# A nanobody against a hemerythrin-like protein

A single tyrosine stood out at this site, the only aromatic residue on a largely helical surface. It belonged to our target, a hemerythrin-like domain-containing protein from Archangiaceae.

The target sequence: MSTPSTPPRYDFYSPIHKGLRRTMSRLLERMGSANFADAAQSSAILGELRVLLEACSHHIKHENTFIHPTIEERLKGASSKTAQEHEGHRKELAELQHQADALQQAPEQARPALAHTLYLSFSRFVGENLAHMAEEEQELMGKLHAHFSDAELMAMEGKILSTIAPDLMMTFMTMMIPAMNRDERAAVLGGMKQAAPPEAFNAVLQVAARPNLDTADWQDLTRKLGVSA

The starting nanobody, numbered sequentially: QVQLVETGGGLVQPGGSLKLSCAASGSLYRPVMVGWYRQAPGKQRELVATMIFYGPSISEDSVKGRFTISRDNAKNTVYLQMNSLKPEDTAVYYCNALAPGDDGKDYWGQGTQVTVSS

Computed backbone of the complex, before any changes:
Amino acid sequence: MSTPSTPPRYDFYSPIHKGLRRTMSRLLERMGSANFADAAQSSAILGELRVLLEACSHHIKHENTFIHPTIEERLKGASSKTAQEHEGHRKELAELQHQADALQQAPEQARPALAHTLYLSFSRFVGENLAHMAEEEQELMGKLHAHFSDAELMAMEGKILSTIAPDLMMTFMTMMIPAMNRDERAAVLGGMKQAAPPEAFNAVLQVAARPNLDTADWQDLTRKLGVSA
Amino acid sequence: QVQLVETGGGLVQPGGSLKLSCAASGSLYRPVMVGWYRQAPGKQRELVATMIFYGPSISEDSVKGRFTISRDNAKNTVYLQMNSLKPEDTAVYYCNALAPGDDGKDYWGQGTQVTVSS
């Protein structure tokens, strides 16, 4: 006889963290191989970096505003370490933004040195964030599961979602969907097909999913959703 | 300007069923999350069931298997189907919605009374 297993618990960290991990990792790789003396390559990478930095800033704000205070009501001190790490990350985000601005305005001959400085700063930021996100999912999510029902956890996420403007929501979905597996995509987009306004569902499908999935993944998704490719 | 109006409450015998409705008045953009809460006399308001805009719905353990939240996007209406009602389900039931772009502000209905008694 198998022992009873805990059903999967509601997890609001994993989907966004997979998106951030994928985006950070891919951008770090591209920075390492890019020729920043080339203005077109510089502009493309710095544009993507600014989108990522903005998303990280909002993600930190969401956690500090809606998750940390809520767990502190039931378990004082539970979010202290993560909140302190967020302060360091906010400073790094500001520094990365300043370095990106300086690089974008630099003459061609100065770009390689500035780009190397930015690359090393971003590499450190990525390493620290990968460790931080793993800790949130392994430690803080565990404490949340021990002290909150799944309905309460979903209510916390709902508060966060209610603060997100449409363009930021599209940014997050664009990062998250290609970072999901096929079953996760079908669940999220299938739920949106039923519950969201049709125009919002179609926008996510056409803007966030289609351009960011390879052919096989796109075909799998559209088949499961019952929509035309 | 946005108002949520609950209907469908009433007196019912144990084991009976009721279906609550929550309609939004005004030009409410479809909410990112909707929920039903209840408050029994002398108790704190508690979550009963909730549904998020990408489709998952969850009922609390005390009503799991008996209460189901659903929505009709065309009518901008949220429902709570309550089956196998028990005396301890007696409470005022409130509809809650979170609209996008309101910094997490909740919208609440006035409540509808559900009384389960023989």

Every structure and outcome here was computed, and none was tested at the bench.

That tyrosine was Y10. Together with target E157, it hydrogen-bonded to binder Y54 in CDR2, while CDR3 lay along target K159 and S162. We compared each design with the reference, the best so far, beginning with this starting nanobody.

## 1. Y54D

When we introduced Y54D in CDR2, what we saw was looser predicted binding. The hydrogen bonds to target Y10 and E157 disappeared, and the aspartate lay against target A195 instead. A negative charge may have been unwelcome so near E157.

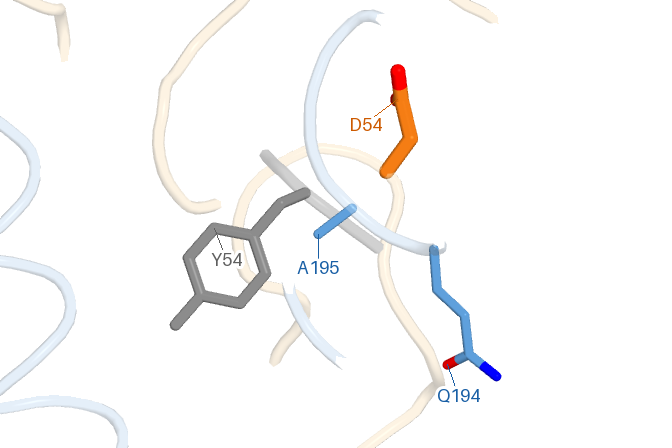
Y54D with target Q194 and A195, the old binder laid onto the new pose (old side chain gray, new orange, target blue). Each close-up shows one of several predicted models, with close polar atoms joined by dashes; the text follows the consensus of the predictions, so the two can differ.

## 2. G55F

With G55F engineered into CDR2, the target found a far looser predicted partner. The glycine had only grazed target G191, whereas the ring pressed against target Y10 and M154. Meanwhile CDR3 lost bonds to target S162 and K159, suggesting that accommodating the ring disturbed the wider fit.

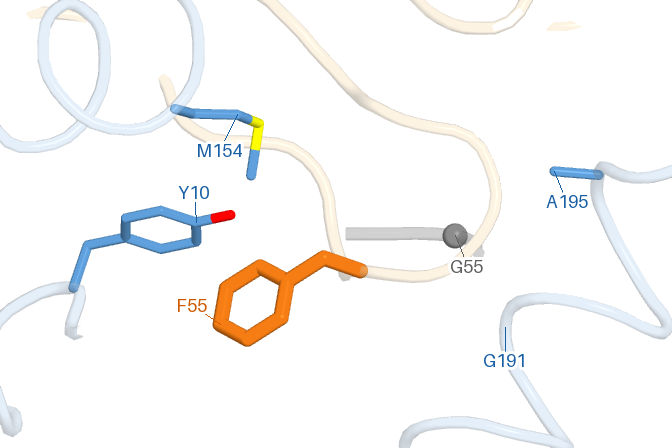
G55F with target Y10, M154, G191 and A195.

## 3. R30S

The CDR1 mutation R30S left predicted binding about as it was. Serine rested on target P197 just as arginine had, so the long, charged side chain seemed dispensable.

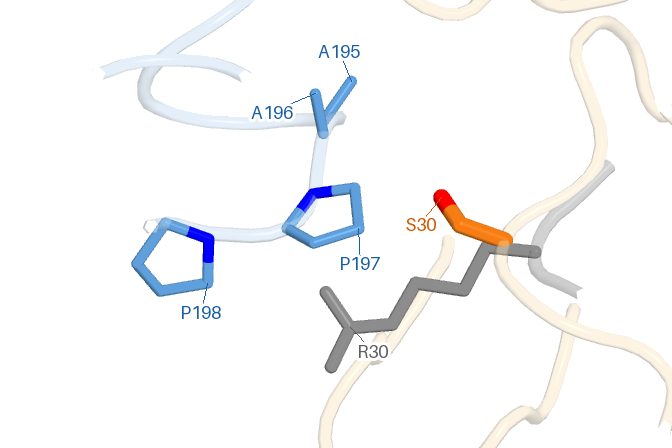
R30S with target A195, A196, P197 and P198.

## 4. M33G, Y54G and D103G

Upon M33G, Y54G and D103G, one in each CDR, the modelled complex formed about as readily. Binder position 33 left target M154, A155 and G158, position 54 gave up its hydrogen bonds, and position 103 remained marginal. Losing those bonds therefore seemed insufficient to explain design 1.

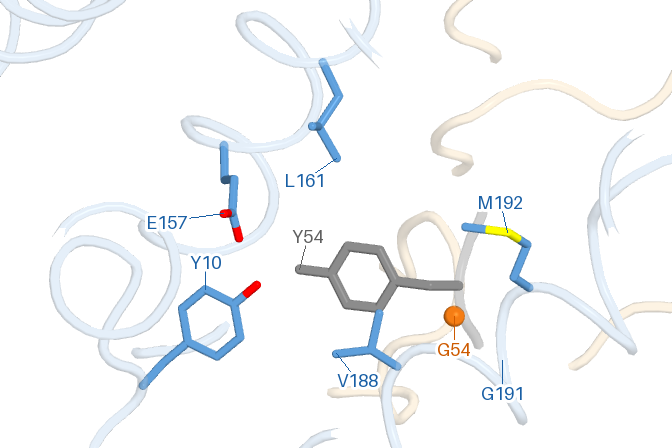
Y54G with target Y10, E157, L161, V188, G191 and M192.

## 5. R30G

After R30G, the binder showed rough parity with the reference in predicted affinity. Glycine merely brushed target P197, so even that packing appeared optional.

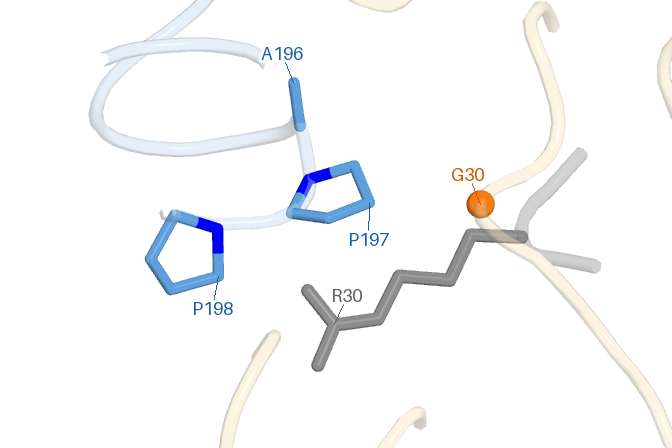
R30G with target A196, P197 and P198.

## 6. R30E, Y54G and D106E

When we introduced R30E, Y54G and D106E, predicted binding held roughly steady. Binder position 30 left target P197, position 54 again lost its hydrogen bonds, and CDR3 position 106 lost its salt bridge to target K159. The contacts did not explain this tolerance.

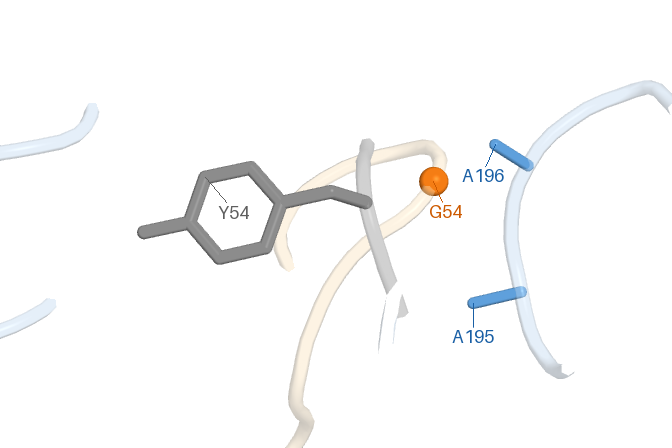
Y54G with target A195 and A196, the old binder laid onto the new pose.

## 7. G101Y

With G101Y engineered into CDR3, the target found a tighter predicted partner. Tyrosine kept glycine's backbone hydrogen bond to target S162 and added packing against target I164 and A165. Binder A99 also bonded to S162, and binder Y54 met target M192. Covering more nonpolar surface may have helped, and this design became the reference.

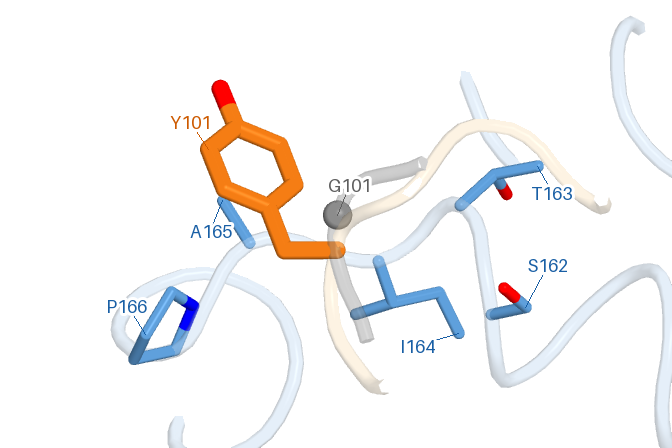
G101Y with target S162, T163, I164, A165 and P166.

## 8. Y29S, M33N and G55R

Y29S and M33N in CDR1, together with G55R in CDR2, strengthened predicted binding. Binder position 29 made no lasting contact either way, while N33 kept target G158 but released A155. Binder R55, where glycine had made no steady contact, lay against target Y10 and M154, hydrogen-bonded to Y10 and the D11 backbone, and formed a salt bridge with E157.

A flexible cation plausibly suited this aromatic and acidic corner better than phenylalanine had, although we could not assign the gain to any one mutation. All three entered the reference.

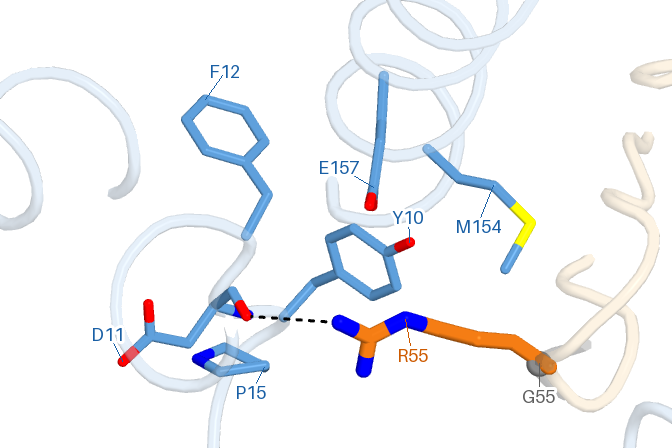
G55R with target Y10, D11, F12, P15, M154 and E157.

## 9. S57G

Upon S57G in CDR2, the modelled complex formed more readily. Neither residue steadily touched the target, and binder R55 actually lost its bonds to target D11 and E157. The contacts offered no explanation, though glycine may have eased the loop's turn. This became the reference.

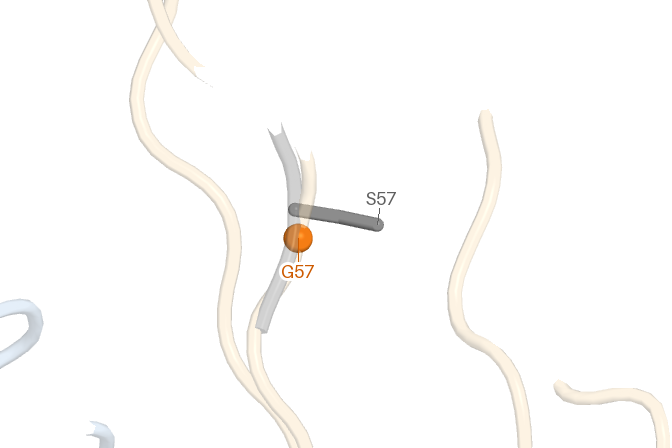
S57G, with no target residue close enough to be drawn.

## 10. F53W, Y54F and P100G

After F53W, Y54F and P100G, predicted affinity was about level with the reference. Binder position 53 traded packing on target L161, M169 and M192 for A195, A196 and P197. Binder F54 lost the bond to target E157 but covered target L161, M169, V188 and M192, perhaps compensating for its neighbour's move. CDR3 position 100 stayed peripheral.

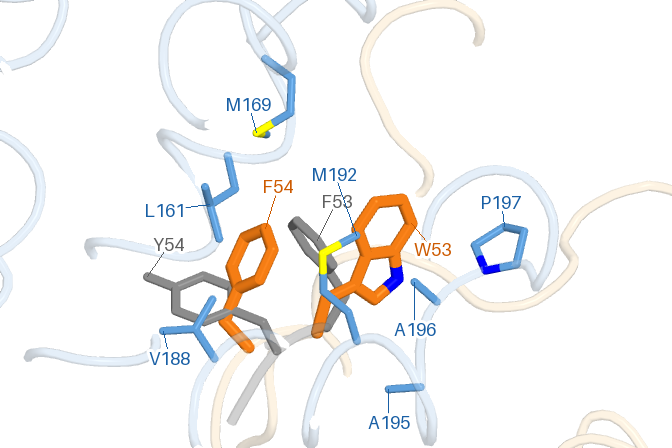
Y54F and F53W with target L161, M169, V188, M192, A195, A196 and P197.

## 11. Y54F, A99R and Y101G

When we introduced Y54F, A99R and Y101G, we saw essentially steady predicted binding. Binder F54 kept its hydrophobic contacts, and R99 lost alanine's backbone bond to target S162. Binder G101 still bonded to S162, but no longer covered target I164, A165 and P166.

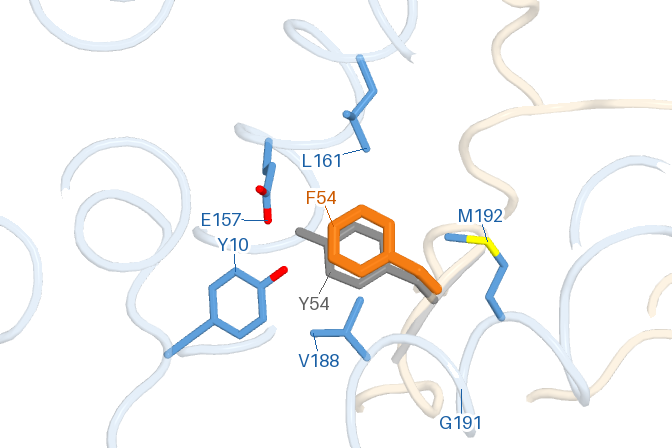
Y54F with target Y10, E157, L161, V188, G191 and M192.

## 12. Y101F

With Y101F engineered in, the target found a practically unchanged partner in the predictions. Phenylalanine retained the backbone bond to target S162 and the packing on I164 and A165, though not P166. The hydroxyl apparently mattered little.

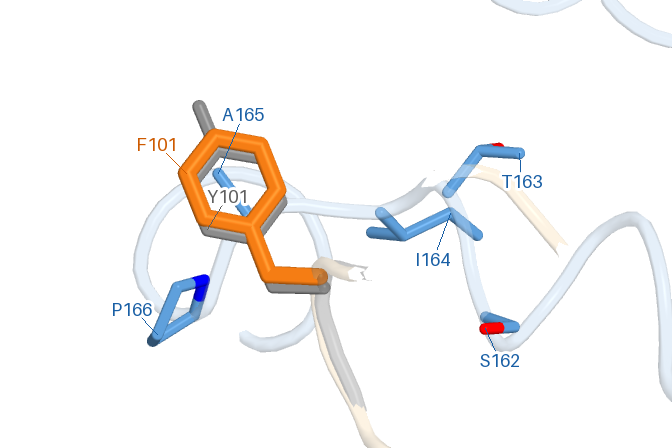
Y101F with target S162, T163, I164, A165 and P166.

## 13. Y101G

The reversion Y101G left predicted binding roughly as it was. The ring's packing vanished, but glycine made backbone hydrogen bonds to target S162 and I164. So the benefit seen in design 7 seemed to depend on context, and the mutations adopted since may have made the ring dispensable.

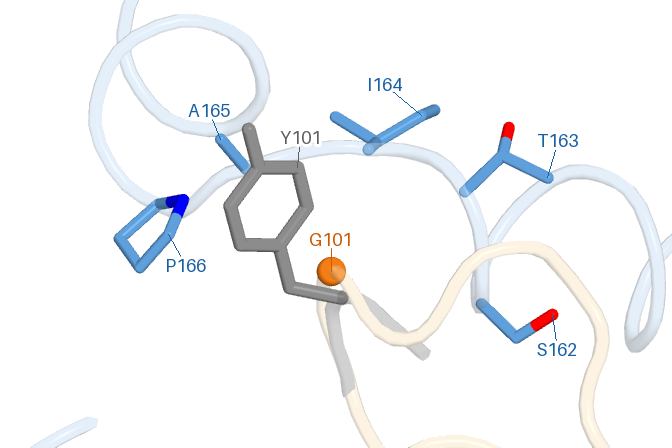
Y101G with target S162, T163, I164, A165 and P166.

## 14. Y54F

Upon Y54F alone, the modelled complex formed about as readily. The ring stayed on target L161 and V188, giving up M192 and the hydrogen bond to E157. That bond evidently contributed little.

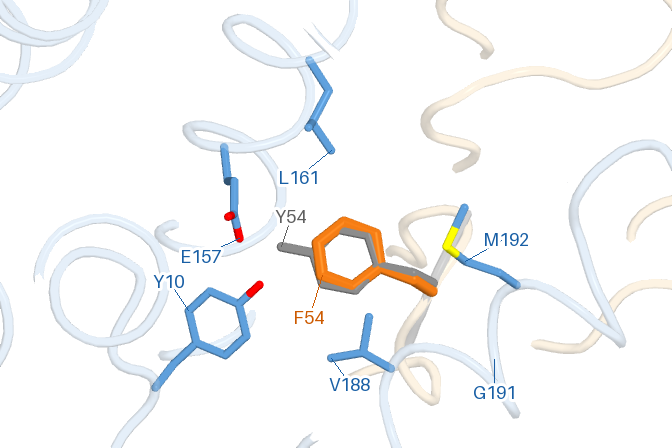
Y54F with target Y10, E157, L161, V188, G191 and M192.

## 15. T50W

After T50W in CDR2, the binder showed a loss in predicted affinity. Threonine had fitted against target A151 and M154, while tryptophan shifted to M154 and A155. Binder V32 lost target L161 and S162, and binder A99 lost its bond to S162. The bulky ring probably wedged the binder away from this helix.

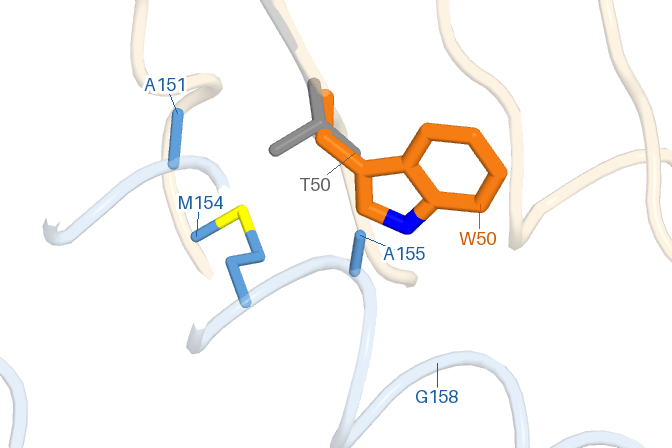
T50W with target A151, M154, A155 and G158.

## 16. L28I, Y54G and Y101S

When we introduced L28I, Y54G and Y101S, we saw far looser predicted binding. CDR1 position 28 had no steady contact before or after. Binder G54 made only a backbone bond to target M192, S101 scarcely reached target S162, and binder F53 left target L161, M169 and M192.

Each ring had been removed before without evident cost, in other backgrounds. Losing both may have been too much, but we could not separate the three mutations.

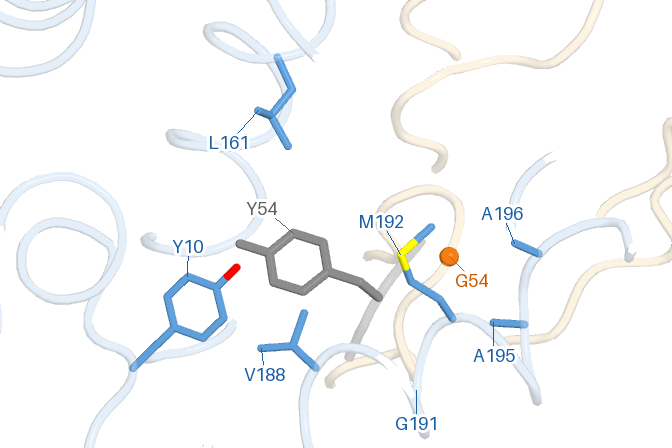
Y54G with target Y10, L161, V188, G191, M192, A195 and A196.

## What the predictions favored

The best overall was design 9, carrying Y29S, M33N, G55R, S57G and G101Y. It was predicted to bind far better than the start, with a confidently modelled interface.

Its sequence: QVQLVETGGGLVQPGGSLKLSCAASGSLSRPVNVGWYRQAPGKQRELVATMIFYRPGISEDSVKGRFTISRDNAKNTVYLQMNSLKPEDTAVYYCNALAPYDDGKDYWGQGTQVTVSS

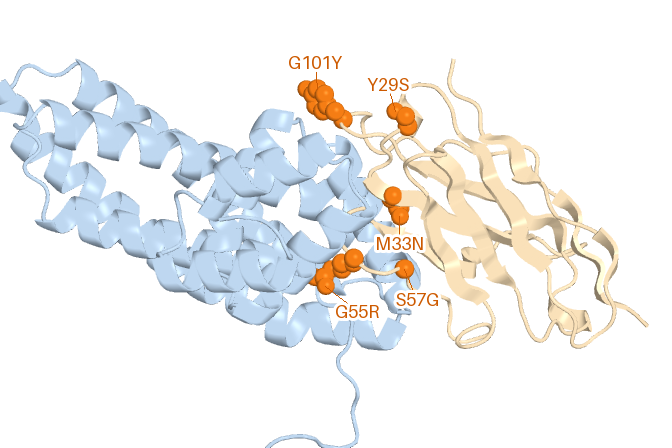
The whole final complex, with the target pale blue, the binder pale orange and side chains that differ from the start as orange spheres.

The predictions favored aromatic residues at binder positions 53 and 54, covering the hydrophobic patch of target L161, M169, V188 and M192. Beside them, they favored a compact threonine at 50 against target A151 and M154, and glycine at 57. Arginine at 55 suited target Y10, though it was tested only alongside other mutations.

In CDR3, the modelled interface rested largely on backbone hydrogen bonds to target S162 and K159. Tyrosine or phenylalanine at binder 101 added cover for target I164 and A165, but glycine also served in the improved background. Binder position 30 was permissive.

The predictions argued against tryptophan at binder 50, aspartate at 54, phenylalanine at 55 and, more tentatively, removing the rings at 54 and 101 together.